# Designing an antibody against the ATP synthase epsilon chain

A phenylalanine on a β-strand marks this site on the ATP synthase epsilon chain from Eubacteriales, with aliphatic side chains beside it and acidic ones beyond. Our binder is an antibody Fv. Every structure and binding effect we discuss is inferred by computation, and none has been measured.

Target: MATFHLKIIAYDKIFYDDEAVSIVLPAVDGEIQIMANHEEYVIALKEGEVRITTPDGKMIPAVCGSGFVEVSSDNQVEVLVDTIERPEEIDVRRAREAKERVEERMRQHQSKMEYHRNAASLARAMARLKEANKYRH

Starting design: VH: QVQLVQSGGGVVQPGRSLKLSCLASGYNFNAKLMNWVKQRPGRGLEWIGRIIPQYGELHYNQDFKDRFTISRDKSKNTLYLQMNSLRPEDTAVYYCARQKLLTLYDWGQGTLVTVSS VL: DIQMTQSPSTLSASVGDRVTITCKASENIINRLSWYQQKPGKAPKLLIYGVSNLQTGVPSRFSGSGSGTDFTLTISSLQPDDFATYYCGQDSFRSSTFGQGTKVEVK

Folding the sequences together gives this model.
């Protein structure tokens, strides 16, 4: 199948910079699919799901924030968004944030009873983080 | 091939308004982000803002947001900068620029605005 | 806001010299860095985009390097046409910012 060069850029990282067969994006007026073509356009994006199909047939899922996509006549597609994360990155970040909130409460002020509650909460957060790490390959 | 031809500058008194134009050709005007950049005499470049012409979505440097407005006319392939309540420190050359691949790739020739009593 | 700081502000050089200009970002911009050349009375001209990619028509004596927060423009052998002011700039989704400029003057 025909390919195009896809670059996906968030505020803090380059998420993808390689060949692609297609990308599905959350346009403000509905989900769109972009494939290789010669027509130029810019489309505004809202928060939502992203799906990239690579030349070897693999599908890369992600969730993005607001932004836009630029399709150029020289077979390039550029996506600029506030944020973009793979599903496993979201799970790890949420687990880390939950752990940090519990650790902050434990540092502030605690009775013996509150300490045991917070230790259990921390153990649950650590278990979620360990489970999330299973998706990192 | 890409051309950005600017007009609308001049000498104005403080407190007045002025509207600058940037006529684009050689590409699909609606398919690229467009920017305005200010350069005071003997000074560096200062970004004013950008627009997505297809949708009219705008991003501004906060220093300009209250007095300057970016707009366009899609049918005329023209970008505008409306400048209100002009001050002497607004004396500058103003450039329009086409953004491509995260870069200000093509620039207009610049328009001089002089604000003086 | 991302601040871009260039050094030096002014540089005196002779034809044939190797010229190096640096640009520092106040936070990690990965490789969203461009270099522009401006001659008196003219609009800026794109030289380099994405840190190290030469724009079409730019002589190979120009090169760019760096990543993260620290970036360099190099002119390997200065030519008479290269006396100008140079700006670095970063472009993010919602804003653009420029360094204050480096003027390269005849010694």

Numbering is sequential along each chain, without an antibody scheme. Binder residues are marked VH or VL, and unmarked residues belong to the target. Each variant is built on and compared with the best design so far, the reference.

## The heavy-chain loops and the polar rim

VH Ala31 rests against Glu40 and Tyr41, VH Leu102 against Ile9 and Leu80, and VL Glu27 hydrogen-bonds to Tyr11. What's the binding verdict on VH p.Ala31Lys + VH p.Leu102Asn + VL p.Glu27Leu?

Result: Unfavourable, with weaker predicted binding. The complex cannot be modelled reliably, so losing nonpolar packing or the hydrogen bond is only a possible explanation.

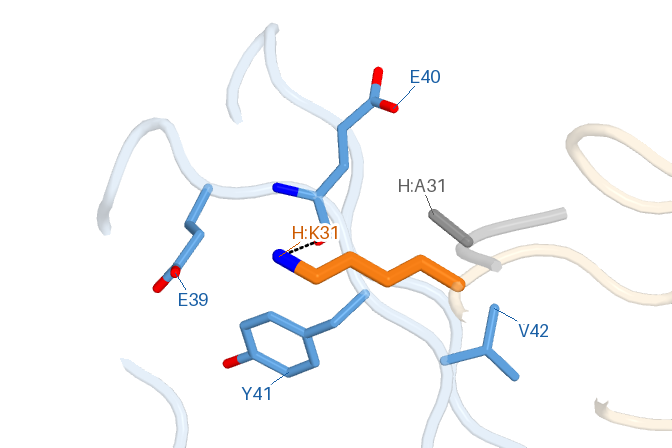
VH p.Ala31Lys is shown with the old side chain gray, the new one orange, and target residues Glu39, Glu40, Tyr41 and Val42 blue. In every panel, a dashed line is a polar contact in that particular model; some don't hold up in repeat predictions, and the text doesn't count them.

VH Ile52 lies against Val42 and Phe68, the phenylalanine we began with. Does binding rise after VH p.Ile52Arg?

Result: No, it is predicted to fall steeply. No dependable pose emerges, but a long, charged side chain probably suits this hydrophobic patch poorly.

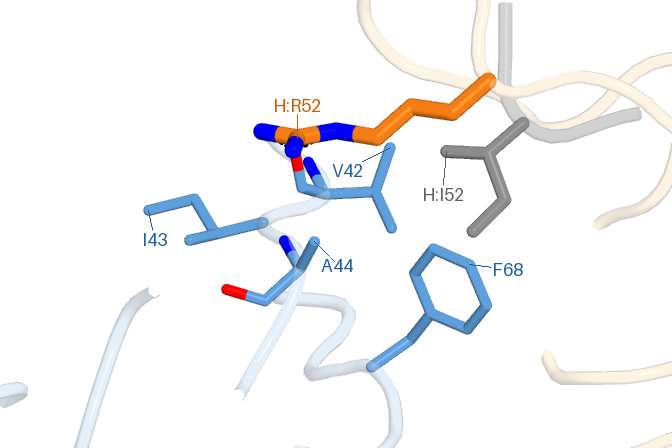
VH p.Ile52Arg appears with Val42, Ile43, Ala44 and Phe68.

VH Lys100 grazes Glu70, while VL Arg94 forms a salt bridge with Asp82. How does VH p.Lys100Arg + VL p.Arg94Tyr compare with the reference in affinity?

Result: It is predicted to fall short. VH Arg100 pairs with Asp74, and VL Tyr94 touches and hydrogen-bonds to Asp82. The new salt bridge may not repay the loss of the old.

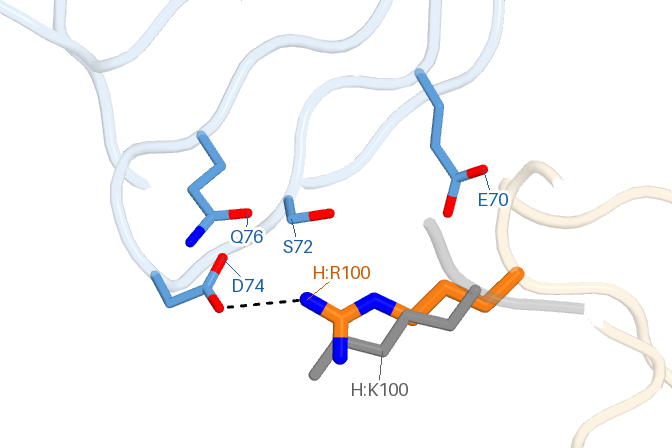
VH p.Lys100Arg appears with Glu70, Ser72, Asp74 and Gln76.

VH Lys32 makes a salt bridge with Glu70, VH Tyr55 covers Ile43 and Ala44, and VL Asn31 brushes Ile14. How would you characterise the effect of VH p.Lys32Gln + VH p.Tyr55Trp + VL p.Asn31Tyr?

Result: Very unfavourable, as modelled binding suffers greatly. The new contacts are uncertain. Removing the charge that pairs with Glu70 is a plausible cause, though untested alone.

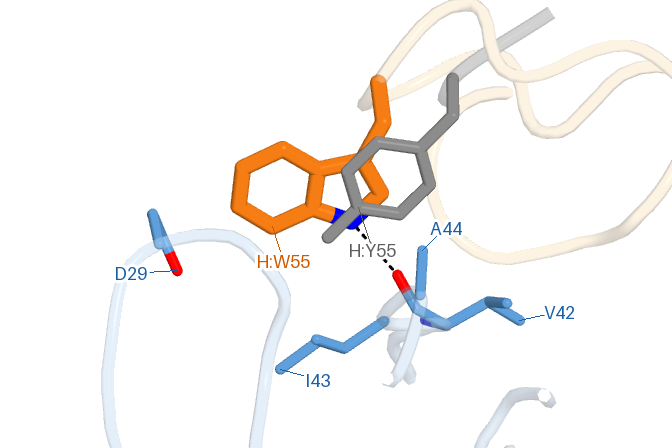
VH p.Tyr55Trp appears with Asp29, Val42, Ile43 and Ala44.

## The hydrophobic strands and their edges

VH Leu102 meets Ile9 and Leu80, and VL Ile30 lies along Asp12, Lys13 and Ile14. Should VH p.Leu102Tyr + VL p.Ile30Arg be considered a gain-of-binding variant?

Result: No, it is expected to lose binding. Without a trustworthy pose, we can only suspect crowding by the tyrosine or repulsion between the arginine and Lys13.

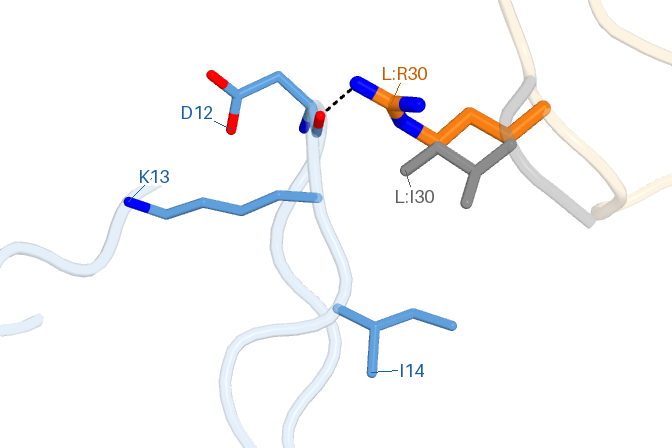
VL p.Ile30Arg appears with Asp12, Lys13 and Ile14.

VL Phe93 spans Ser66, Gly67, Phe68, Leu80 and Asp82. VH Tyr55 still covers Ile43 and Ala44, and VL Ile30 the stretch from Asp12 to Ile14. How is the favourability of binding affected by VH p.Tyr55Trp + VL p.Ile30Leu + VL p.Phe93Leu?

Result: It is essentially unaffected in the prediction, so the reference stays. VH Trp55 adds Val28, Asp29 and a hydrogen bond to the Val42 backbone, and VL Leu93 trades Ser66 for Val81. However, VL Leu30 keeps only Lys13, VH Leu102 leaves Ile9, and VL Arg32 loses its hydrogen bond to the Tyr11 backbone. Gains and losses may cancel.

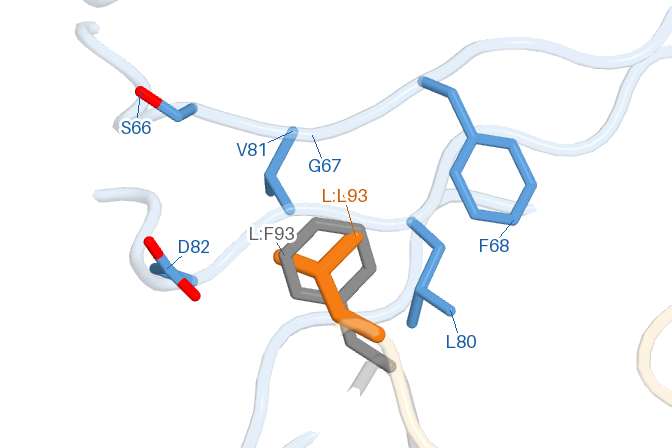
VL p.Phe93Leu appears with Ser66, Gly67, Phe68, Leu80, Val81 and Asp82.

VH Tyr55 sits on Ile43 and Ala44, whereas VL Asp91 has no persistent target contact. What's the verdict on VH p.Tyr55Met + VL p.Asp91Asn?

Result: Favourable, with stronger predicted binding, and both mutations enter the reference. VH Met55 only skims Asp29, VL Asn91 still lacks a steady partner, and VH Ile52 gains Ala44. These contacts hardly explain the improvement.

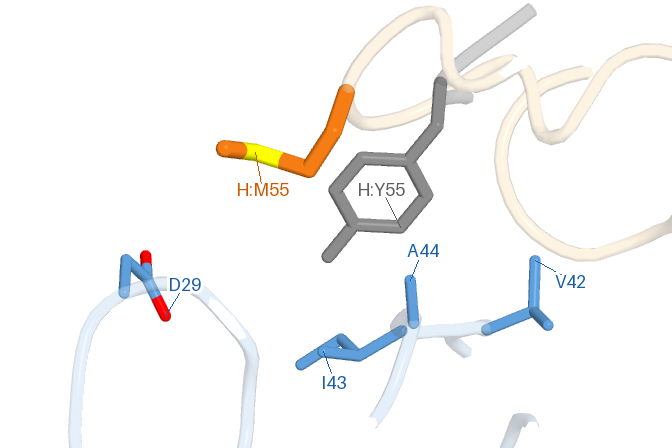
VH p.Tyr55Met appears with Asp29, Val42, Ile43 and Ala44.

In this reference, VH Leu102 touches Ile9 and Leu80, and VL Ile30 touches Asp12 and Lys13. Does binding rise after VH p.Leu102Phe + VL p.Ile30Gly?

Result: No, computed binding falls. VH Phe102 keeps the same partners, while VL Gly30 merely grazes Tyr11. Lost light-chain packing could be responsible, as could the bulkier ring.

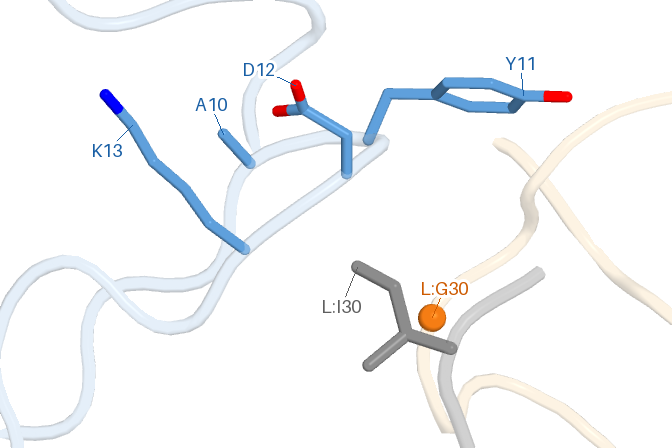
VL p.Ile30Gly appears with Ala10, Tyr11, Asp12 and Lys13.

VH Ala31 contacts Glu40 and Tyr41, VH Lys32 pairs with Glu70, and VH Ile52 rests on Val42 and Ala44. How does VH p.Ala31Val + VH p.Lys32Tyr + VH p.Ile52Glu compare with the reference?

Result: Its predicted affinity falls far short, and its placement is unreliable. Removing a salt bridge while bringing charge to a nonpolar patch is probably costly.

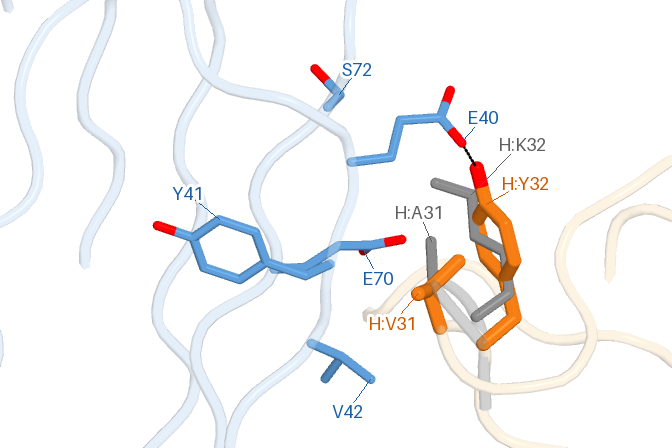
VH p.Ala31Val + VH p.Lys32Tyr appears with Glu40, Tyr41, Val42, Glu70 and Ser72.

Return to VL Ile30, beside Asp12 and Lys13. How would you characterise VL p.Ile30Leu on its own?

Result: Neutral, with modelled binding about the same, and the mutation is not kept. Leucine touches the same residues, suggesting that the exact branching matters little here.

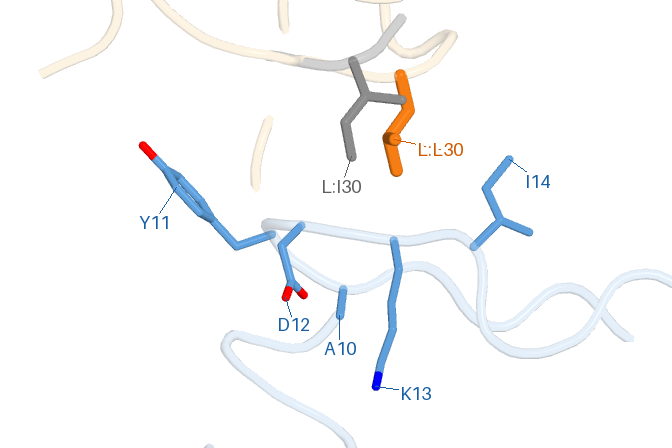
VL p.Ile30Leu appears with the target stretch from Ala10 to Ile14.

VH Leu102 leans on Ile9 and Leu80, and VL Asn31 just reaches Ile14. Is VH p.Leu102Ile + VL p.Asn31Asp a gain-of-binding variant?

Result: No, the predicted effect is neutral, and the reference stands. VL Asp31 forms a salt bridge with Lys7 and VL Arg32 hydrogen-bonds to the Ala10 backbone, but VH Ile102 only brushes Ile9. Polar gains perhaps offset looser packing.

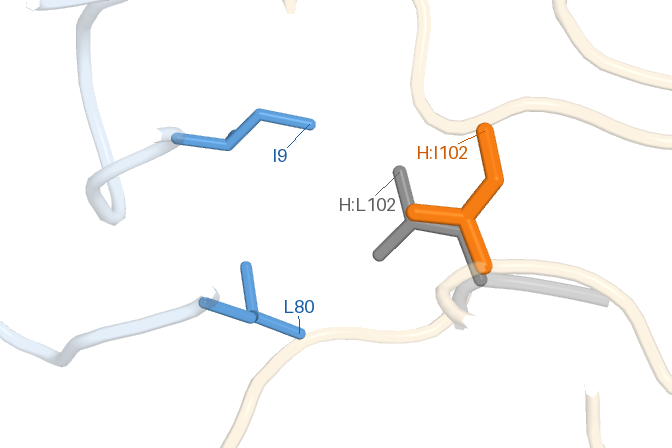
VH p.Leu102Ile appears with Ile9 and Leu80.

VH Met55 skims Asp29, and VH Leu102 retains Ile9 and Leu80. How is the favourability of binding affected by VH p.Met55Tyr + VH p.Leu102Phe?

Result: It goes down in the prediction. VH Tyr55 meets Ile43 and VH Phe102 keeps the leucine's partners, so the contacts offer no clear reason. Both variants carrying VH Phe102 fare worse, which casts suspicion on the ring without isolating it.

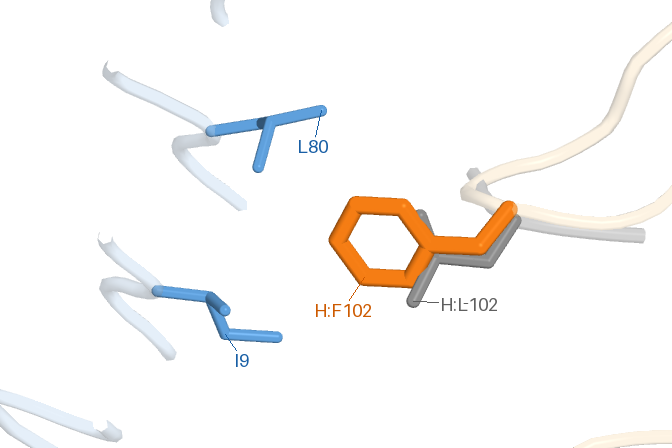
VH p.Leu102Phe appears with Ile9 and Leu80.

## The CDR3 loops and CDR-H1

VH Leu101 touches Phe68 and Glu78, and its backbone hydrogen-bonds to Glu70. What's the binding verdict on VH p.Leu101Phe?

Result: Highly favourable, with much stronger predicted binding, and this becomes the reference. The ring preserves those contacts and adds Ile9, Val79 and Leu80, although VL Phe93 leaves Asp82. This single mutation earns the credit, probably by filling hydrophobic space that leucine leaves open.

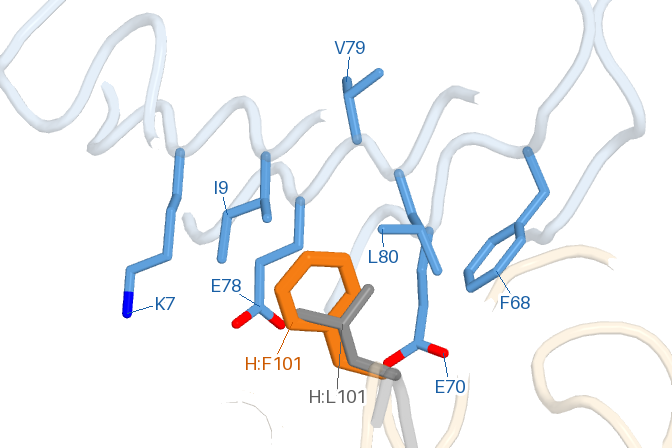
VH p.Leu101Phe appears with Ile9, Phe68, Glu70, Glu78, Val79 and Leu80.

VH Ala31 nestles against Glu40 and Tyr41, while VL Ser92 lightly touches Tyr11 and Leu80. Does binding rise after VH p.Ala31Glu + VL p.Ser92Tyr?

Result: No, it is computed to fall sharply. VL Tyr92 meets Tyr11 and hydrogen-bonds to Asp82, but VH Glu31 puts negative charge beside Glu40, which now pairs with VH Lys32. VH Phe101 shifts onto Glu70, losing Ile9, Phe68 and Val79. Repulsion and disturbed central packing may both contribute.

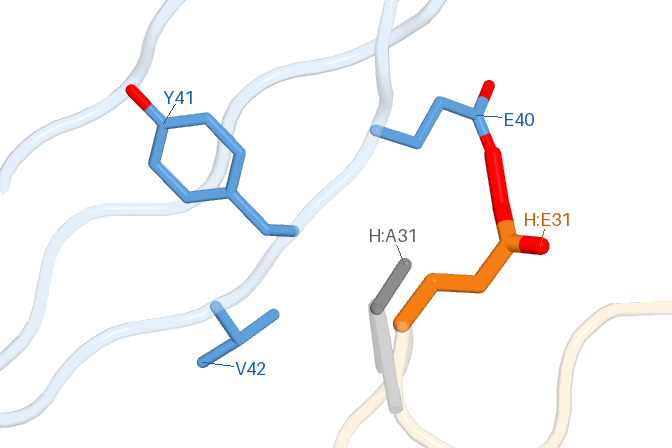
VH p.Ala31Glu appears with Glu40, Tyr41 and Val42.

VH Met55 grazes Asp29, VH Leu102 now contacts Leu80, and VL Phe93 covers Ser66, Gly67, Phe68 and Leu80. How does VH p.Met55Tyr + VH p.Leu102Ile + VL p.Phe93Val compare with the reference?

Result: It outperforms the reference in predicted affinity, and all three mutations are kept. VH Tyr55 rests on and hydrogen-bonds to Asp29, VH Ile102 holds Leu80, and VL Val93 exchanges Ser66 and Phe68 for Val81 and Asp82. The hydrogen bond may help, or the smaller valine may better accommodate VH Phe101, but we cannot separate their effects.

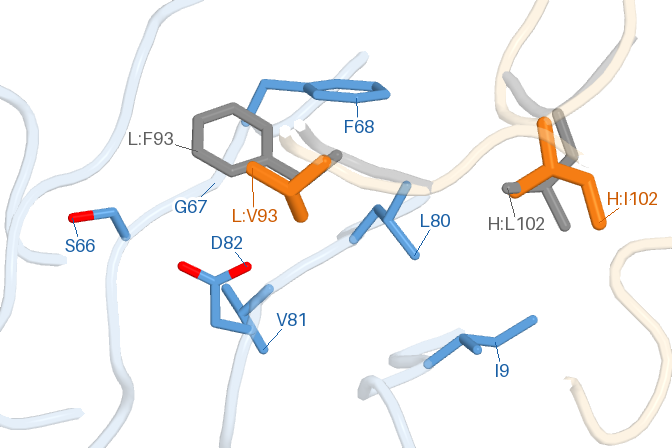
VL p.Phe93Val + VH p.Leu102Ile appears with Ile9, Gly67, Phe68, Leu80, Val81 and Asp82.

VH Ala31 still lies against Glu40 and Tyr41. How would you characterise VH p.Ala31Pro?

Result: Unfavourable, as predicted binding suffers. VH Pro31 gives up those partners and scarcely reaches Val42. VH Lys32 gains a salt bridge with Glu40 but loses packing against Glu70, and VH Pro53 replaces VH Ile52 on Val42. Proline's constrained backbone may reseat the loops less comfortably.

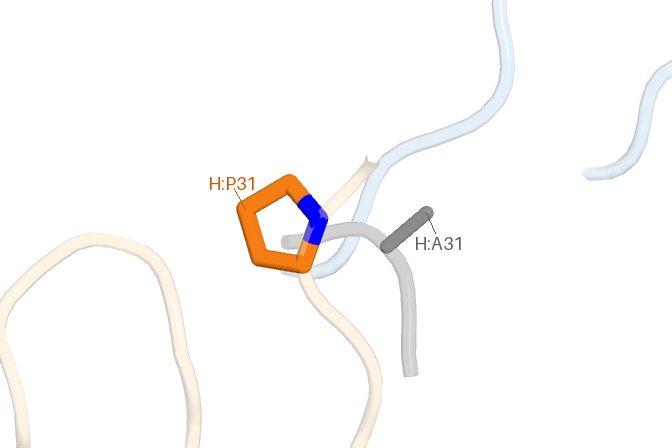
VH p.Ala31Pro is shown with the old binder laid onto the new pose and no target residue close enough to draw.

## The whole interface

The best design carries VH p.Leu101Phe + VH p.Leu102Ile + VL p.Asp91Asn + VL p.Phe93Val, with VH Tyr55 restored. It is predicted to bind far better than the start, and its interface is confidently modelled.

Final design: VH: QVQLVQSGGGVVQPGRSLKLSCLASGYNFNAKLMNWVKQRPGRGLEWIGRIIPQYGELHYNQDFKDRFTISRDKSKNTLYLQMNSLRPEDTAVYYCARQKFITLYDWGQGTLVTVSS VL: DIQMTQSPSTLSASVGDRVTITCKASENIINRLSWYQQKPGKAPKLLIYGVSNLQTGVPSRFSGSGSGTDFTLTISSLQPDDFATYYCGQNSVRSSTFGQGTKVEVK

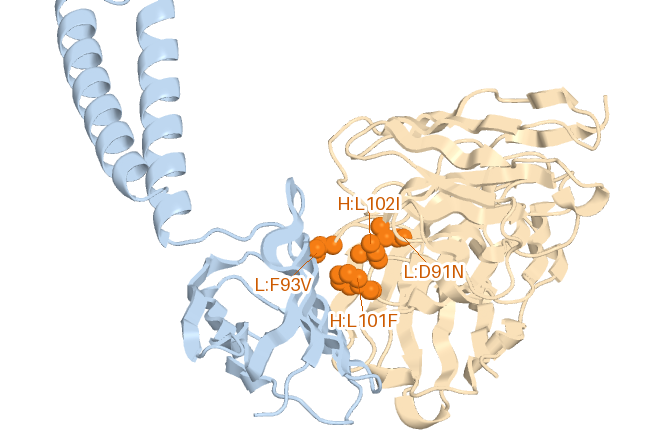
The final complex shows the target in pale blue and the binder in pale orange, with side chains that differ from the start as orange spheres.

So what does this target want? Above all, the predictions favour phenylalanine at VH 101, across Ile9, Phe68 and Leu80. Around it they favour aliphatic side chains: isoleucine at VH 52, leucine or isoleucine at VH 102 and VL 30, and, in the final combination, valine at VL 93.

At the rim, they favour a small alanine at VH 31 and positive charges facing the acids, with VH Lys32 on Glu70 and VL Arg94 on Asp82. Hydrogen bonds join VH Tyr55 to Asp29, and VL Glu27 and VL Arg32 to Tyr11, although none of these polar pairings is tested alone.

The predictions argue against charge at VH 52 and proline at VH 31. More tentatively, because the evidence comes from combined mutations, they discourage an acid beside Glu40, aromatic rings at VH 102, glycine or arginine at VL 30, and giving up either salt bridge.